Designing a minibinder against an inhibitor-like protein from Lamiales

The target is an inhibitor-like protein, or one domain of it, from the plant order Lamiales.

Target sequence: MYPSCESGICTDPKCCSGGYKFMWPNTLGMYGEQAKRIIEKDNPFVTAVIVHRGEGVTDDFCCNRVWVYVDEHGKVAYRVPIVG

Starting binder, 93 residues: SYEEKRIEKLRELIRIALKDWRKYSEALHPLYDYYKKKYGLSIESFKKIAKEVLEEVLKERAKDEKYDEEWLKEFRESVLALLDYIEKLDKNQ

Computed backbone of the complex, before any changes:
């Protein structure tokens, strides 16, 4: 169950972060569940949501969300995980 | 020369990609694959060009009060990590 989208007035990930991490470039190539645990530990305001190949995502911006795109092997690929 | 025009076009395409802080990572890998296949561009050359363009984009972005030094640092690190990831995939083929 995904949390409701919360952005307030923010339009960029640092606006949301409250001083917490908001980009995870070093998760590329990790298994998605490992990346999810790291992301949610680093930023207590977000839920990391695994996105499989072919799944659609909303094109909104959410302060409490990080899309984690994974390849067919379940490894983070395609995009660097970023708050939004 | 044709090569100079080719590199100038590549720089512009990278610049366009990097201006989209949300989706740049999706754009850079296919761009490398295209230039590798079409022109034989090495990963080392691609990374050098992309890093140069990245610094140009960061310099322009620093003029916008929306992007402070921490934002710019994180974005730079993200692009550099992506380039290393692309290189890792390229060398594992």
């Amino acid at each position: 169950m995904y949390p409701s989208c919360e952005s307030g007035i923010c339009t960029d990930p640092k606006c949301c972060s409250g001083g917490y991490k908001f980009m995870w470039p070093n998760t590329l190539g990790m298994y998605g569940e490992q990346a999810k645990r790291i992301i949610e530990k680093d930023n207590p305001f977000v839920t990391a949501v695994i996105v499989h190949r072919g799944e659609g995502v909303t094109d909104d911006f959410c302060c409490n969300r990080v899309w984690v795109y994974v390849d067919e092997h379940g490894k983070v690929a395609y995009r660097v995980p970023i708050v939004g | 020369s044709y090569e100079e025009k080719r590199i100038e076009k590549l720089r512009e395409l990278i610049r366009i990609a990097l201006k989209d802080w949300r989706k740049y990572s999706e754009a850079l890998h296919p761009l490398y694959d295209y230039y590798k296949k079409k022109y034989g561009l090495s990963i080392e050359s691609f990374k050098k060009i992309a890093k140069e363009v990245l610094e140009e984009v960061l310099k322009e972005r620093a003029k916008d009060e929306k992007y402070d030094e921490e934002w710019l640092k994180e974005f730079r690190e993200s692009v550099l990590a992506l380039l290393d990831y692309i290189e890792k995939l390229d060398k594992n083929q």

The target's site includes helical K14 and P25 and loop residues F22, M23, L28, G29, D60, F61 and V76 to V80. The binder faces it mainly with helices 2 and 4. Every structure here, and every gain, loss or tie, comes from computation rather than measurement. Each mutant is compared with the reference, the best design so far.

1. F to L at position 75 and E to D at position 77, in helix 4. F75 rests against target M23, while E77 grazes target P25. Predicted affinity is unchanged. L75 only brushes M23 and D77 stays marginal, suggesting that close contact from F75 is dispensable here.

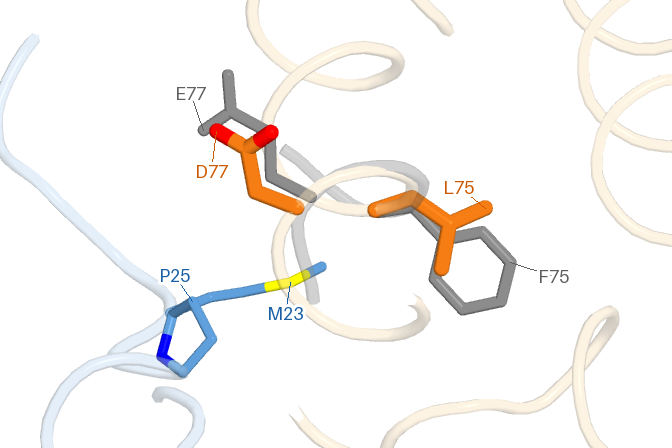
F75L and E77D near target M23 and P25, with old side chains gray, new ones orange and target residues blue. The close-ups each come from a single predicted structure, whose polar contacts are dashed; the discussion ignores those that don't recur across predictions.

2. Y to W at position 85, where the helix 4 tyrosine lies against target L28. The mutant is predicted to bind about as tightly. Tryptophan also reaches target A77 and Y78, so a larger ring seems to fit without adding anything.

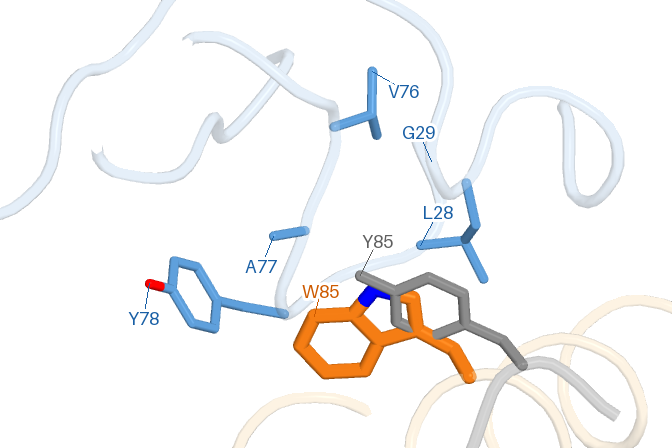
Y85W with target L28, A77 and Y78.

3. E to W at position 26, in helix 2, and D to E at position 68, in a loop. E26 forms a salt bridge with target R79 and a backbone hydrogen bond with target Y78; D68 pairs with target K14. Predicted affinity is much lower, and the binder cannot be placed reliably. Losing the charge opposite R79 is a plausible cause, though the replacements are not separated.

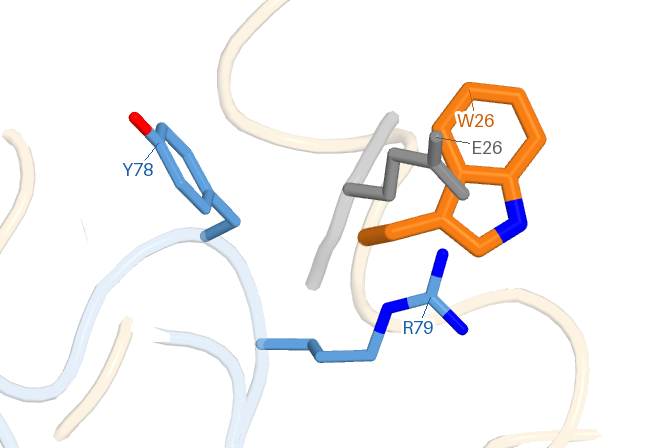
E26W beside target Y78 and R79.

4. S to G at position 25, in helix 2. The serine hydrogen-bonds to the backbone of target Y78 and V80 and touches target R79. Predicted affinity holds level. Glycine makes no lasting contact, but binder S78 now meets target V80 and binder Y85 meets target A77, which may compensate.

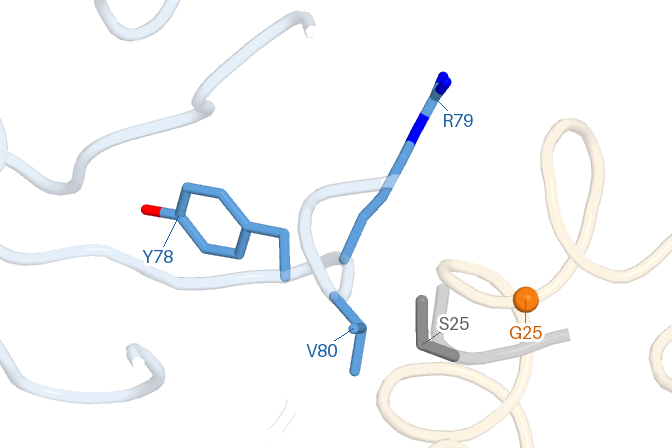
S25G with target Y78, R79 and V80.

5. K to R at position 73, a helix 4 residue with no persistent target contact. Predicted binding stays much the same. Arginine keeps the charge and likewise does not engage the target. The starting design remains the reference.

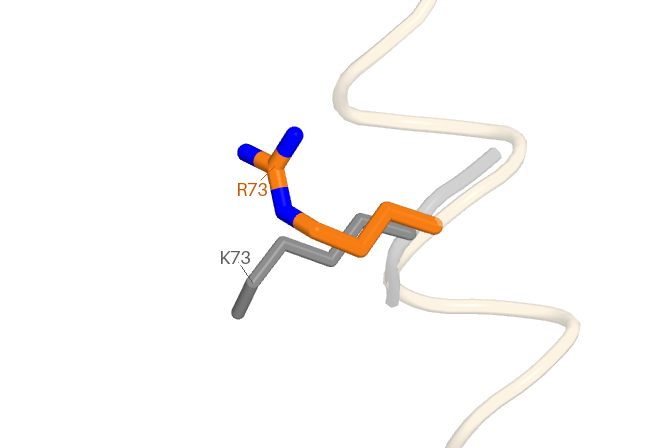
K73R, with no target residue near enough to draw.

6. E to D at position 74 and S to I at position 78, in helix 4. E74 touches target F22, and S78 touches target P25. This mutant is predicted to bind more tightly and becomes the reference. D74 forms a salt bridge with target K14 and contacts target M23, while I78 nestles among target M23, V80 and I82. Binder R22, K23 and S25 gain hydrogen bonds to target R79, while binder K66, D68 and W71 lose contacts around target D12 and K14. Covering a hydrophobic patch beside a new charge pair probably helps, but this comparison cannot divide the credit.

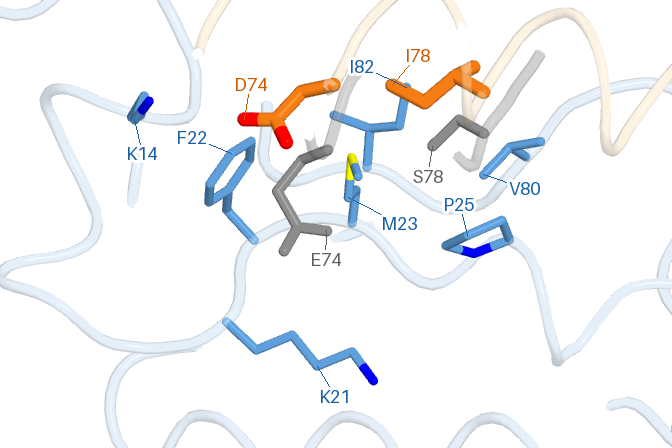
S78I and E74D with target K14, F22, M23, P25, V80 and I82.

7. A to S at position 81, where helix 4 sits against target P25. Predicted affinity is lower. Serine keeps that contact, so the likely cost is a polar hydroxyl against the nonpolar proline ring, or serine's poorer helix propensity.

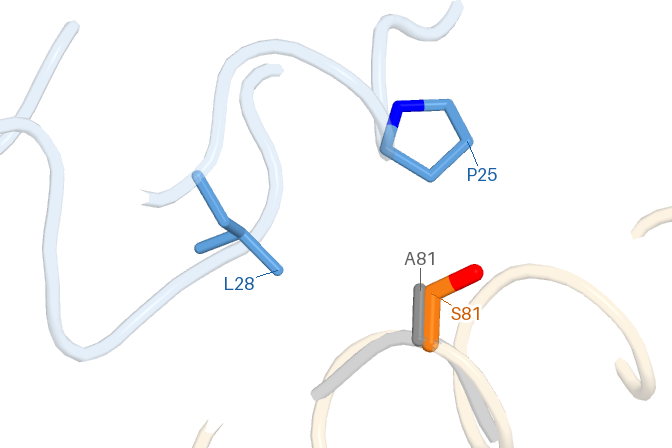
A81S with target P25 and L28.

8. E to D at position 70 and Y to E at position 85. In helix 4, E70 makes a salt bridge with target K14, and Y85 covers target L28, G29 and A77. The pair is predicted to bind far more weakly, with no dependable model of the complex. The shorter acid may not reach K14, and glutamate seems ill suited to a nonpolar patch; either could be responsible.

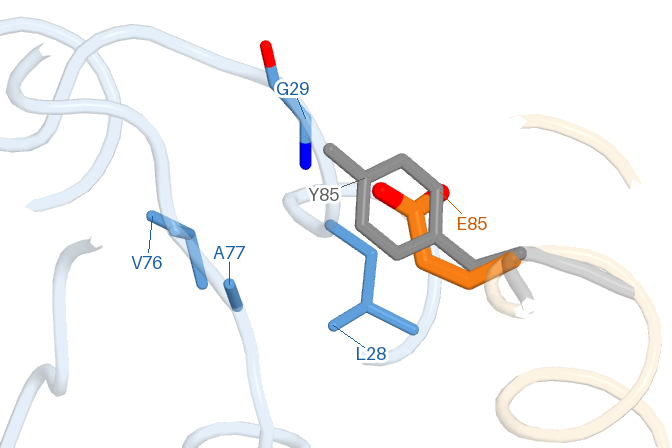
Y85E, overlaid on the reference pose, with target L28, G29, V76 and A77.

9. E to P at position 70 and E to A at position 77. E70 pairs with target K14, and E77 now leans on target M23 and P25. Predicted affinity falls sharply, leaving the binding mode uncertain. Proline removes the charge and could distort helix 4, while alanine offers less contact surface.

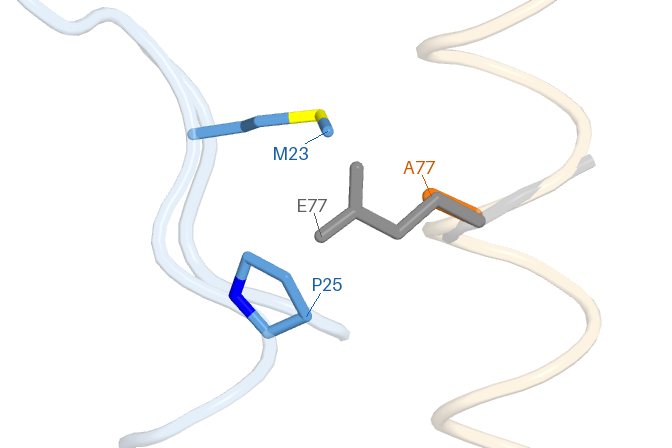
E77A with target M23 and P25.

10. R to Y at position 22 and A to L at position 81. R22, in helix 2, hydrogen-bonds to the backbone of target D60, touches target F61 and makes a backbone hydrogen bond with target R79. A81 faces target P25. Much weaker binding is predicted, and no reliable arrangement emerges. Tyrosine may not reproduce arginine's bond to D60, or leucine may crowd P25.

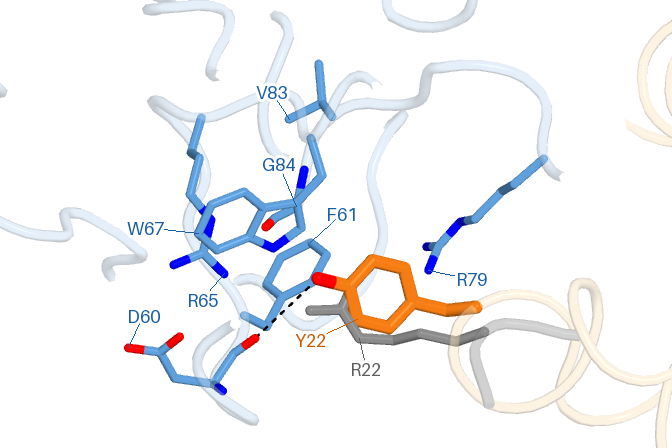
R22Y with target D60, F61, R65 and R79.

11. D to Q at position 74 and I to L at position 78. D74 pairs with target K14, and I78 contacts target M23, V80 and I82. Predicted affinity is far lower, and the binder's placement is unresolved. Glutamine is longer and uncharged, while leucine branches differently from isoleucine; either might upset the fit.

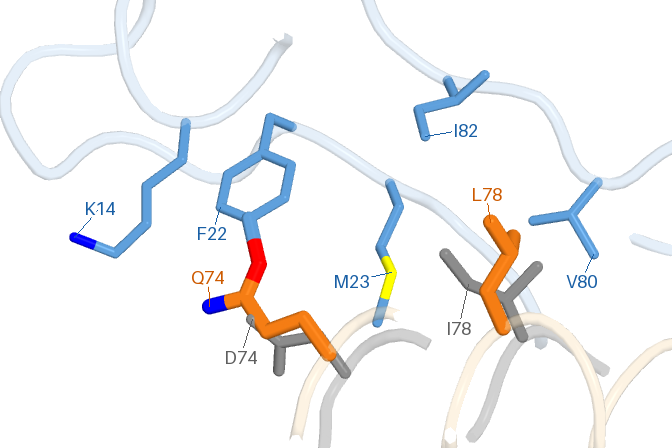
I78L and D74Q with target K14, M23, V80 and I82.

12. R to E at position 22 and D to A at position 74. R22 reaches target D60 and F61, near the like charge of target R65; D74 meets target K14 and M23. The mutant is predicted to bind much more weakly, without a trustworthy pose. Glutamate might suit R65, but it also approaches acidic D59 and D60, and alanine gives up the K14 salt bridge. Their shares of the loss are unknown.

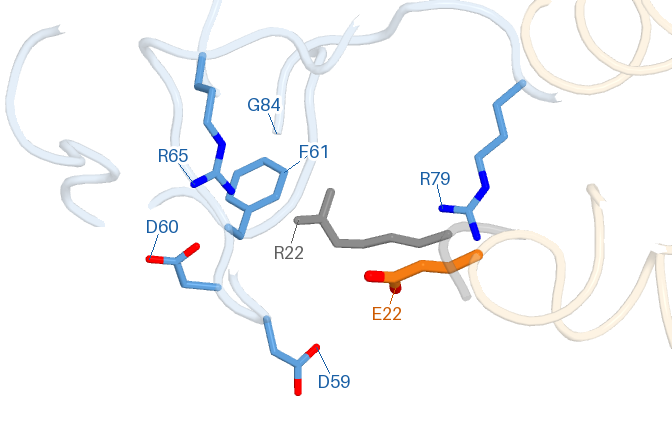
R22E with target D59, D60, F61 and R65.

13. Y to Q at position 85, whose ring covers target L28, G29 and A77. Predicted affinity drops steeply, and the complex is no longer well defined. Since tryptophan is tolerated in the starting design, this patch probably needs a broad aromatic surface that glutamine lacks.

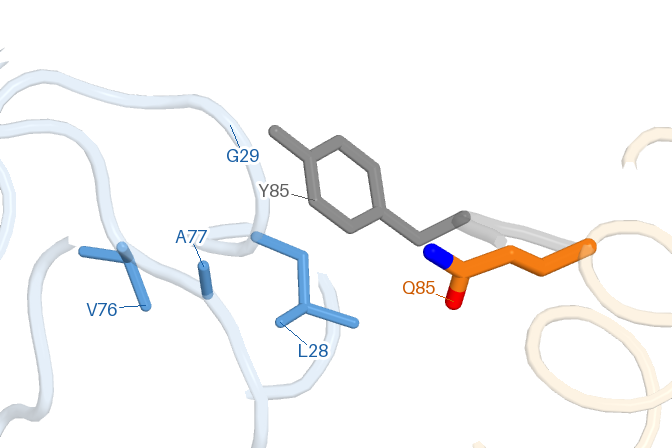
Y85Q with target L28, G29, V76 and A77.

14. D to E at position 74, restoring the original residue where aspartate contacts target K14 and M23. This mutant is predicted to bind far more weakly and has no reliable pose. The charge is the same, so length seems to matter: glutamate works alongside binder S78 but apparently not alongside I78. Isoleucine alone therefore does not account for mutant 6's predicted gain.

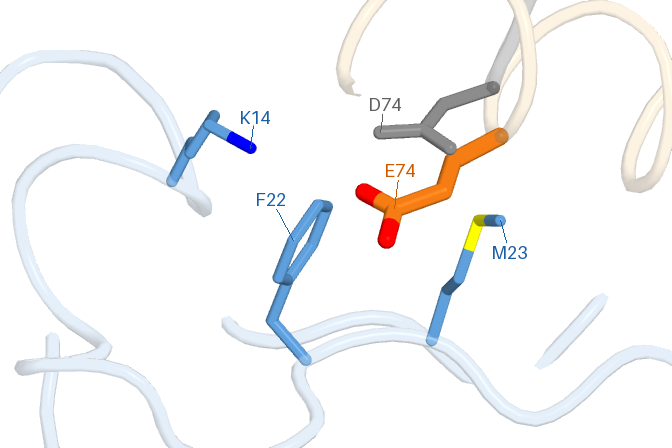
D74E with target K14, F22 and M23.

15. L to Q at position 82 and Y to F at position 85. L82, in helix 4, skims target L28 and Y78; Y85 lies over target L28, G29 and A77. Predicted affinity is much lower, with the docking left uncertain. Phenylalanine keeps the ring, so the polar glutamine is a suspect, but the lost hydroxyl cannot be ruled out.

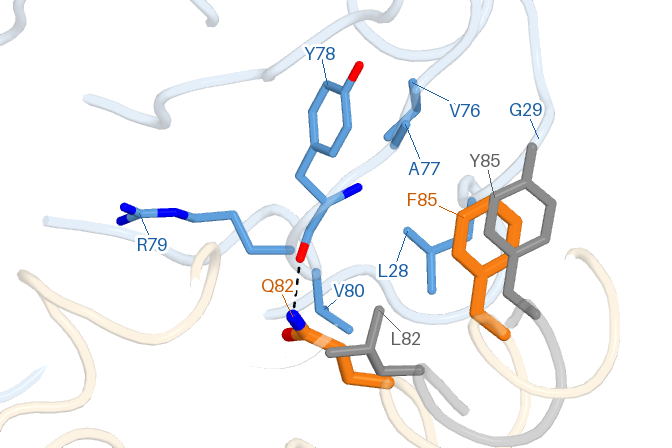
Y85F and L82Q with target L28, G29, A77 and Y78.

16. I to A at position 78, which fills the space by target M23, V80 and I82. Far weaker binding is predicted, and no convincing complex forms in the model. Alanine probably leaves the patch uncovered. Small serine serves in the starting design, so the need for bulk appears tied to binder D74.

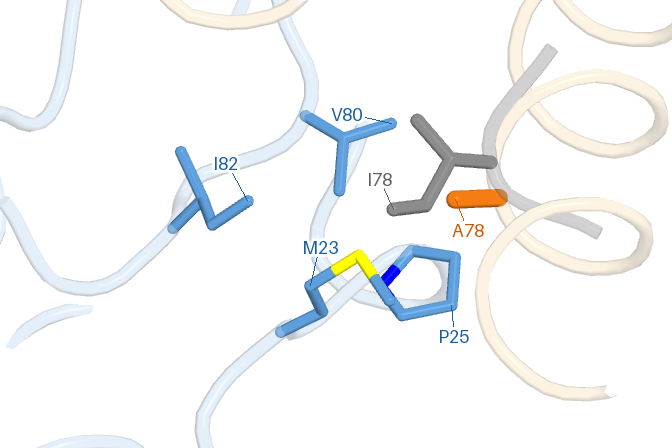
I78A with target M23, P25, V80 and I82.

17. S to G at position 25, now with binder D74 and I78 present. Here the serine hydrogen-bonds to target R79. The mutant is predicted to bind much more tightly and becomes the reference. Glycine only grazes target Y78 and R79, but binder H29 and L82 settle against Y78, and binder W21 gains a backbone hydrogen bond to R79 as binder K23 loses one. Removing the side chain may let helix 2 sit closer. The same replacement is neutral in mutant 4, so its value depends on the surrounding interface.

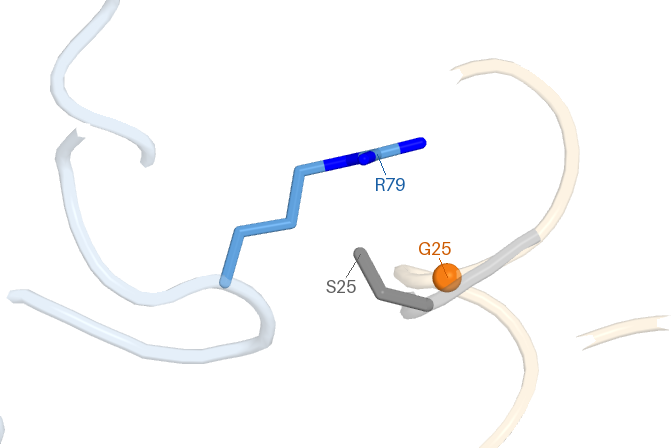
S25G beside target R79.

The best design overall carries S25G, E74D and S78I. It has a confidently modelled interface and is predicted to bind much more tightly than the start.

Final sequence: SYEEKRIEKLRELIRIALKDWRKYGEALHPLYDYYKKKYGLSIESFKKIAKEVLEEVLKERAKDEKYDEEWLKDFREIVLALLDYIEKLDKNQ

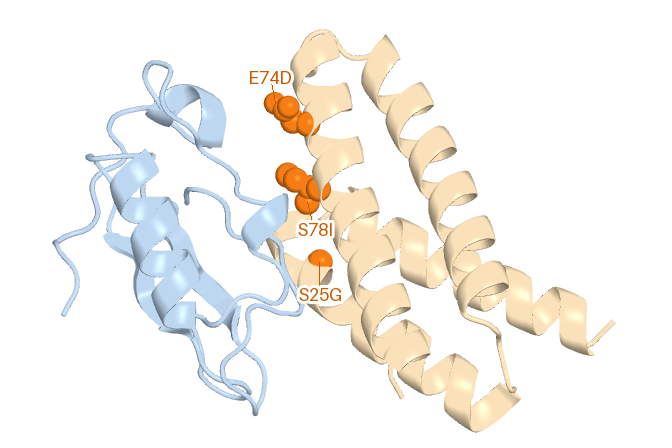
The final complex, with the target pale blue, the binder pale orange and side chains that differ from the start as orange spheres.

For this target, the predictions favor nonpolar coverage from binder helix 4: isoleucine at 78 against target M23 and V80, alanine at 81 against target P25, and an aromatic at 85 over target L28, G29 and A77. Position 74 favors the short aspartate when paired with I78, even though in the final model it contacts target F22 and M23 and the K14 salt bridge comes from binder E70. In helix 2, they favor glycine at 25 once that pair is present.

Binder R22 (by target D60 and F61), E26 (opposite target R79), E70, E77 and L82 are sensible to keep, although they are only changed in pairs. The predictions argue against serine at 81, glutamine at 85, shrinking 78 or lengthening 74 in this arrangement, and against assuming that a neutral replacement stays neutral once the interface changes.